# Editing a minibinder against a NifU family protein

Our target is a NifU family protein from an Actinomycetes bacterium, possibly a single domain of it: MSEQATLIEGNLTDLSTALAADGYRLSVADVSAHGLRLDIEALSDACPDCLVPPPVMETIVRAAIPDADRFTTIDITYPEAATTHG

We start from this 91-residue minibinder: MEALRRMLALLNRDEVTPADLDELERIALEIEDAAMRRRIWRAMGFPVRKDGRLARTAILALLDENGRVDPRIWREYARRGRRAVRELLAQ

The predicted pose of the binder on its target:
């Protein structure tokens, strides 16, 4: 695991805890010099209406990471369950 | 009725802290009528969990990079909340 990925996971601890409380798992899929990829996975008890829209989620992520402006691209992949009806 | 007035007091503030949001949530949970509680949260634009608590990521969305509640975002949410609470108090 890269040192950058470990630091970013640490910066995102509060967000990960919030997502877990709402039934989602956050993981860092890839870190490059200017790009960040994150995955959000729905767990069995996920709250389907609890996720904020992707632009709001990106704002939360950027606020959590020091020097987040270095990432010109932050891609956050949402689970399909967050957009479907039961 | 008392819970609604206490909520209104917090919603009338120009600025709030994360602790104030926790208090607002606690007061709302004192409302026995879950539909009334949900109406207030939906008017404010907050997603609500099945247990009646606010979605944790929605709370984070109110915070700036220093962990403080952004007063511009709060003003809009509070305005909608005050309207909903006042309508309920008028019934």
């Amino acid at each position: 695991m890269s040192e950058q990925a470990t630091l970013i996971e640490g910066n995102l601890t509060d967000l990960s805890t919030a997502l877990a409380a709402d039934g989602y798992r956050l993981s860092v899929a890839d870190v490059s010099a200017h790009g960040l990829r994150l995955d959000i996975e729905a767990l069995s008890d996920a709250c389907p209406d609890c996720l904020v829209p992707p632009p709001v989620m990106e704002t939360i992520v950027r606020a959590a990471i020091p020097d987040a402006d270095r990432f010109t691209t932050i891609d956050i992949t949402y689970p399909e369950a967050a957009t479907t009806h039961g | 009725m008392e819970a609604l007035r206490r909520m209104l007091a917090l919603l009338n503030r120009d600025e709030v802290t994360p602790a104030d949001l926790d208090e607002l949530e606690r007061i709302a949970l004192e409302i026995e009528d879950a539909a009334m509680r949900r109406r207030i949260w939906r008017a404010m634009g907050f997603p609500v969990r099945k247990d009646g608590r606010l979605a944790r990521t929605a709370i984070l969305a109110l915070l700036d990079e220093n962990g403080r509640v952004d007063p511009r975002i709060w003003r809009e949410y509070a305005r909608r909340g005050r309207r909903a609470v006042r309508e309920l108090l008028a019934q």

The site on the target combines helices and loops. Its helical part comprises Asp14, Leu15, Ala18, Leu19, Ala21 and Asp22, along with Val56, Ile60 and Ala63. Its loop part comprises Cys47, Asp49, Cys50, Leu51 and Val52.

Every structure and outcome here is a computational prediction, and none comes from an assay. We compare each mutant with the baseline, meaning the best design so far. Our first baseline is the starting design, which cannot be placed reliably on the target.

## 1. Ala55Tyr and Leu60Tyr

With Ala55Tyr in a loop and Leu60Tyr in helix 4, the binder is predicted to bind more weakly than the baseline. Both edits bring in large aromatic rings. Neither design docks convincingly, so we have no contacts to explain the loss.

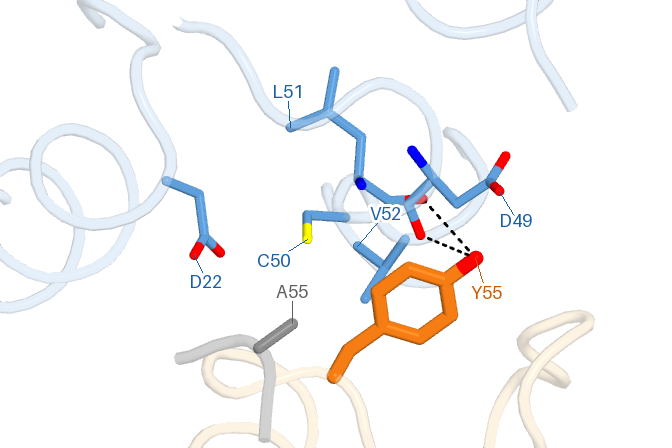
Ala55Tyr near target Asp22, Cys50 and Val52, with the old side chain gray, the new one orange and target residues blue. Dashes in these pictures mark polar contacts in a single prediction; the text follows the consensus of the predictions, so the two can differ.

## 2. Arg56Trp

In this binder, Arg56Trp reduces predicted binding. A flexible, charged loop residue becomes a bulky aromatic one, but the placement remains uncertain and the cause is unclear.

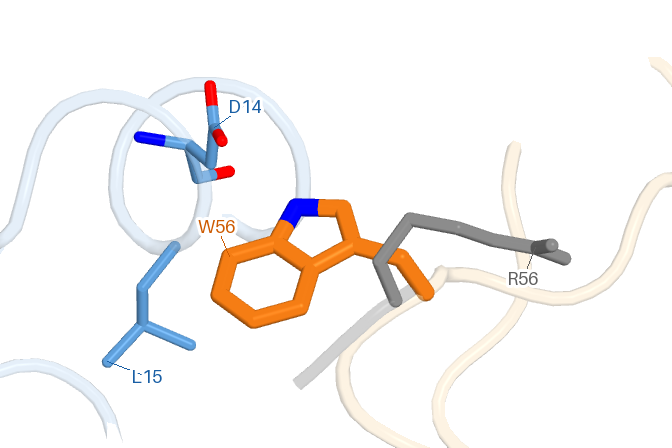
Arg56Trp with target Asp14 and Leu15, the old binder laid onto the new pose.

## 3. Ala58Ile and Glu65Met

Ala58Ile with Glu65Met, set against the baseline, is roughly a tie in computed binding. The edits add hydrophobic surface to helix 4 and a loop without producing a dependable interface. We keep the starting design.

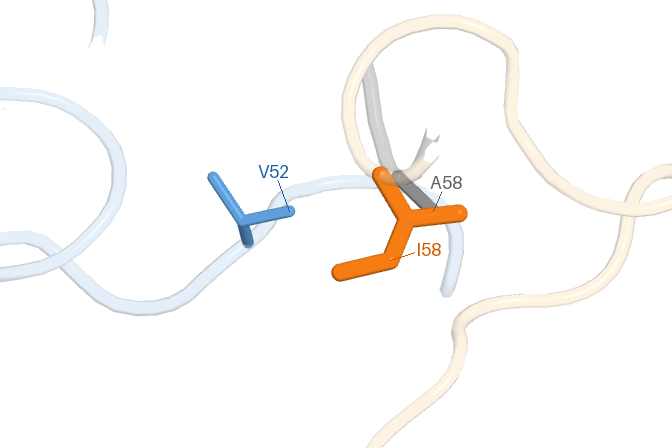
Ala58Ile near target Val52.

## 4. Arg56Gln

The predicted effect of Arg56Gln on binding is favorable. We now have an interface to read: binder Gln56 rests against target Ala18, Ala21 and Asp22, and makes a backbone hydrogen bond to that aspartate. The small alanines plausibly leave room for a slender side chain to lie along the helix, though this does not explain why arginine did less well. This mutant becomes the baseline.

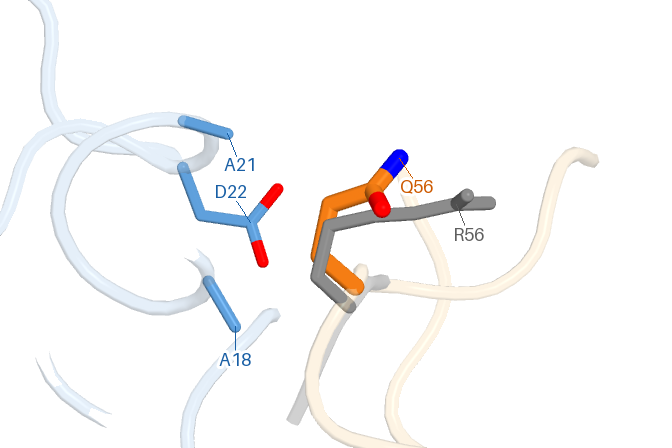
Arg56Gln beside target Ala18, Ala21 and Asp22.

## 5. Pro47Phe

The sequence containing Pro47Phe is expected to bind far more loosely. In the baseline, this loop proline nestles against target Cys50 and Val52; with phenylalanine, the binder has no reliable placement. Proline is compact and restrains the backbone, so the edit may both crowd the contact and loosen the binder's loop.

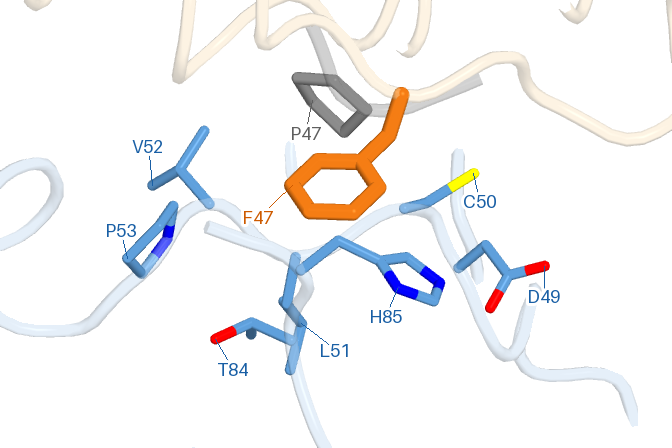
Pro47Phe laid onto the earlier design's pose, near target Cys50, Val52 and Pro53.

## 6. Thr57Val

Under Thr57Val, the modelled interaction is strongly favored. Thr57, in binder helix 4, sat against target Ala18 and Leu19. Valine makes only glancing contacts, spread across target Leu15, Ala18, Asp22, Cys50, Val52 and Ile60, while binder Leu60 gains packing against target Leu15.

Valine has nearly the shape of threonine, with a methyl replacing the hydroxyl. The likely benefit is removing a polar group from mostly nonpolar surroundings without adding bulk. We carry Val57 forward.

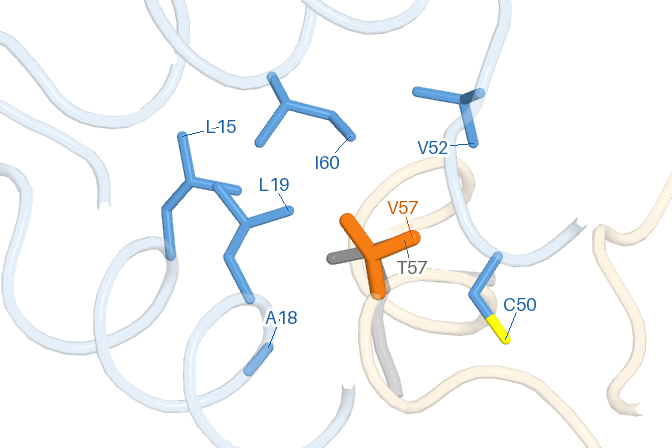
Thr57Val among target Leu15, Ala18, Leu19, Cys50, Val52 and Ile60.

## 7. Gln56Arg and Glu65Ala

With Gln56Arg and Glu65Ala, we get a stronger predicted binder than the baseline. The restored Arg56 matches glutamine's contacts with target Ala18, Ala21 and Asp22, including the backbone hydrogen bond. Binder position 65 just brushes target Ala63, both before and after.

The contacts therefore do not explain the gain. Adding a positive charge and removing a negative one might suit this acidic target, but we cannot credit either edit alone. Evidently, glutamine is not required for docking once Val57 and Ala65 are present. Both edits enter the baseline.

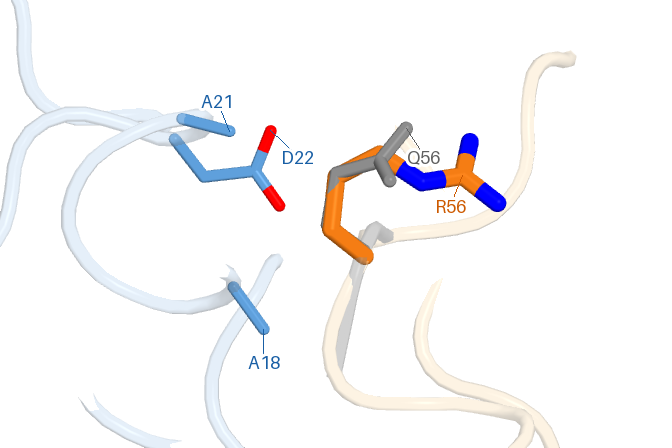
Gln56Arg beside target Ala18, Ala21 and Asp22.

## 8. Lys50Arg and Asp64Leu

Together, Lys50Arg and Asp64Leu sharply reduce predicted binding. Of these two binder loop residues, Lys50 had no consistent target contact and Asp64 only grazed target Ala63. Yet the mutant no longer docks reliably. Perhaps a loop changes shape, but such sparse contacts cannot tell us why, or which edit is responsible.

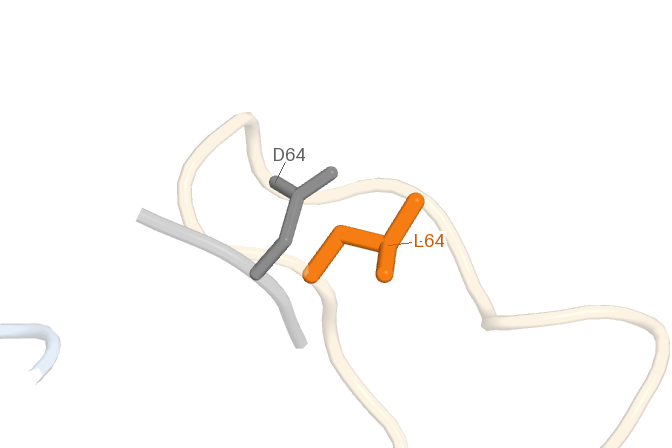
Asp64Leu, with no target residue close enough to be drawn.

## 9. Ala55Glu

For Ala55Glu versus the baseline, computed binding gives a large advantage to the baseline. Binder Ala55 fits against target Cys50, and glutamate leaves the placement uncertain. A longer, negative side chain probably suits neither that close contact nor the nearby target Asp22.

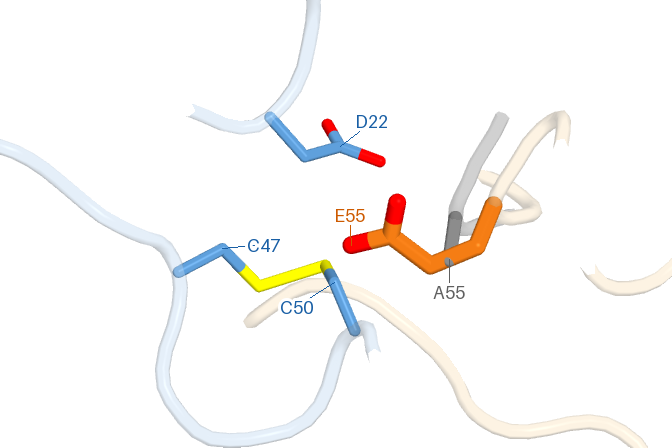
Ala55Glu laid onto the earlier design's pose, near target Asp22, Cys47 and Cys50.

## 10. Val57Leu and Leu60Ala

The predicted effect of Val57Leu with Leu60Ala is severely detrimental. In the baseline, binder Val57 sits against target Ala18 and Leu19, and binder Leu60 against target Leu15 and Ile60. Enlarging one and trimming the other leaves no trustworthy pose. The hydrophobic face of helix 4 seems to depend on where its bulk lies, although this pair cannot separate the two effects.

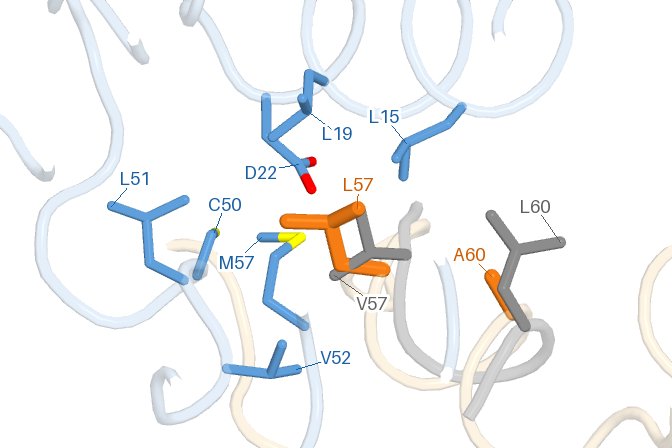
Val57Leu and Leu60Ala near target Leu15, Leu19, Cys50 and Val52.

## 11. Arg49Phe

The sequence containing Arg49Phe is modelled as binding much more loosely. Arg49, in a binder loop, forms a salt bridge with target Asp22 and leans on target Cys50. Phenylalanine offers a packing surface but no charge, and the binder loses its defined placement. That suggests the charge pair helps anchor it.

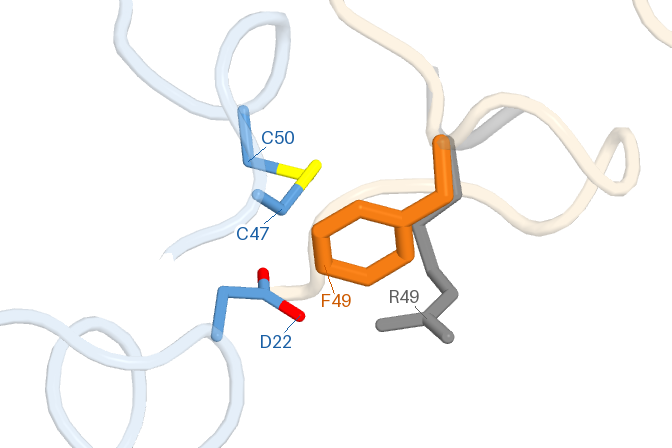
Arg49Phe laid onto the earlier design's pose, near target Asp22, Cys47 and Cys50.

## 12. Arg49His

Under Arg49His, the predicted interaction is strongly disfavored. Histidine lies against target Cys47 and Cys50, but the salt bridge to target Asp22 is gone. Elsewhere, binder Pro47 loses target Val52, binder Arg56 stops packing against target Asp22, and binder Val57 trades target Ala18 for Val52.

Histidine is shorter than arginine and usually neutral. Taken with phenylalanine, this suggests that the position needs reach and positive charge.

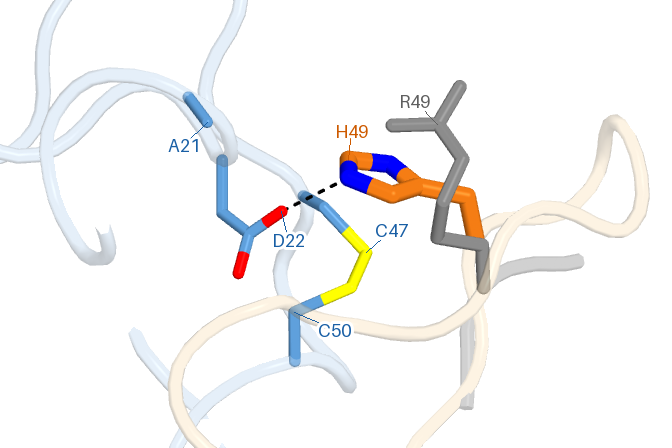
Arg49His near target Ala21, Asp22, Cys47 and Cys50.

## 13. Ala55Met and Arg56Lys

Carrying Ala55Met and Arg56Lys, the design is a much weaker predicted binder. Binder Ala55 lay against target Cys50, and binder Arg56 along target Ala18, Ala21 and Asp22; now the docking is unresolved. Lysine preserves the charge, while methionine adds bulk. Crowding at position 55 would fit the glutamate and tyrosine mutants too, but we cannot rule out a cost from lysine.

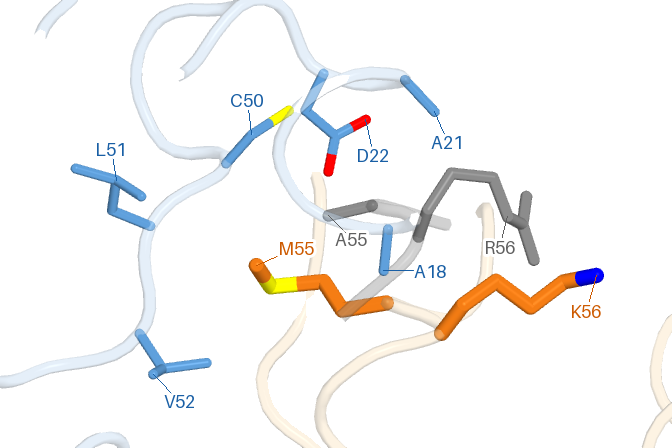
Ala55Met and Arg56Lys near target Ala18, Ala21, Asp22 and Cys50.

## 14. Val57Leu

On its own, Val57Leu greatly reduces computed binding. Leucine keeps the contact with target Leu19 but exchanges target Ala18 for Val52, and binder Arg42 gains a salt bridge to target Asp49. Even with that new charge pair, one extra carbon and different branching prove costly. We can infer that this spot selects for valine's compact shape as well as its hydrophobicity.

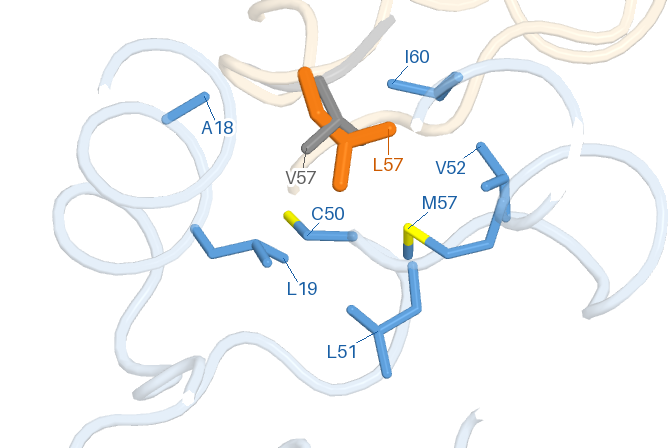
Val57Leu among target Ala18, Leu19, Val52 and Ile60.

## 15. Arg38Leu

Arg38Leu versus the baseline comes out heavily in the baseline's favor for predicted binding. Arg38, in binder helix 3, only skims target Asp49, and leucine makes no lasting contact.

The interface also rearranges. Binder Arg49 gains a hydrogen bond to the backbone of target Ala21 but leaves target Cys50, and binder Pro47 leaves target Val52. Binder Val57 picks up that valine and a backbone hydrogen bond to target Asp22. Arg38 may help orient the binder through attraction to the acidic target loop, though its faint contact hardly explains so large a loss.

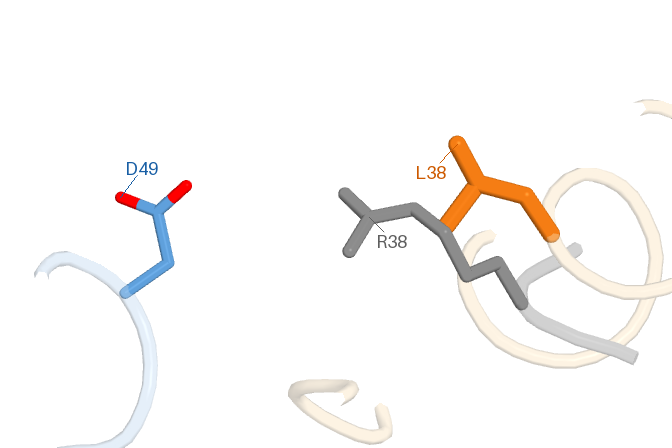
Arg38Leu near target Asp49.

## 16. Pro47Phe and Lys50His

The expected effect of Pro47Phe with Lys50His on binding is very unfavorable. Binder Pro47 rested on target Cys50 and Val52, binder Lys50 had no persistent partner, and the mutant cannot be docked with confidence. Pro47Phe alone was very costly in an earlier baseline, so it may suffice here; the histidine's share is unknown.

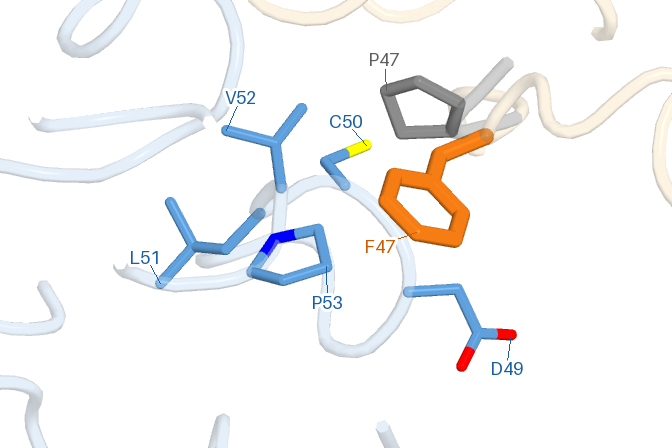
Pro47Phe near target Asp49, Cys50, Leu51 and Val52.

## What this target wants

The best design overall is mutant 7: MEALRRMLALLNRDEVTPADLDELERIALEIEDAAMRRRIWRAMGFPVRKDGRLARVAILALLDANGRVDPRIWREYARRGRRAVRELLAQ

It differs from the start only by Thr57Val and Glu65Ala, since position 56 returns to arginine. Its predicted binding is far better, and its interface is modelled with confidence.

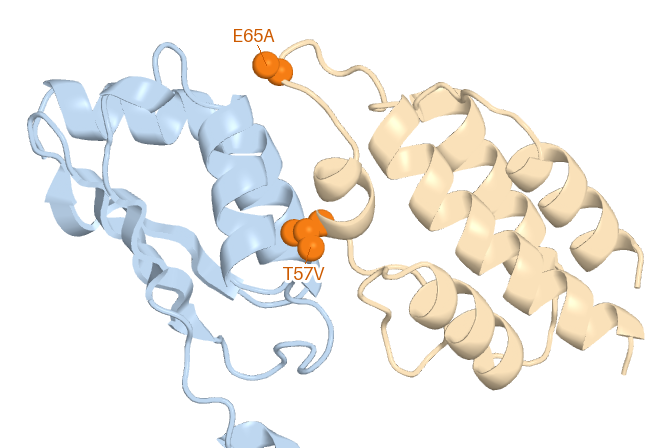
The final complex, with the target pale blue, the binder pale orange and the side chains that differ from the start as orange spheres.

The predictions favor a closely fitted hydrophobic face on binder helix 4: compact Val57 against target Ala18 and Leu19, and the larger Leu60 against target Leu15 and Ile60. Against the target's loop, they favor small binder residues, with Pro47 meeting target Cys50 and Val52, and Ala55 meeting that same cysteine.

Around target Asp22, they favor the long, positive binder Arg49 for the salt bridge. Binder position 56 takes a slender polar side chain along target Ala18 and Ala21, arginine in the best design. The predictions also favor keeping binder Arg38, despite its light contact.

They argue against aromatic replacements at binder positions 47, 49 and 56, bulk or negative charge at 55, and either a hydroxyl or leucine's extra size at 57. Here, a close fit and well-placed positive charge appear to matter more than added hydrophobic bulk.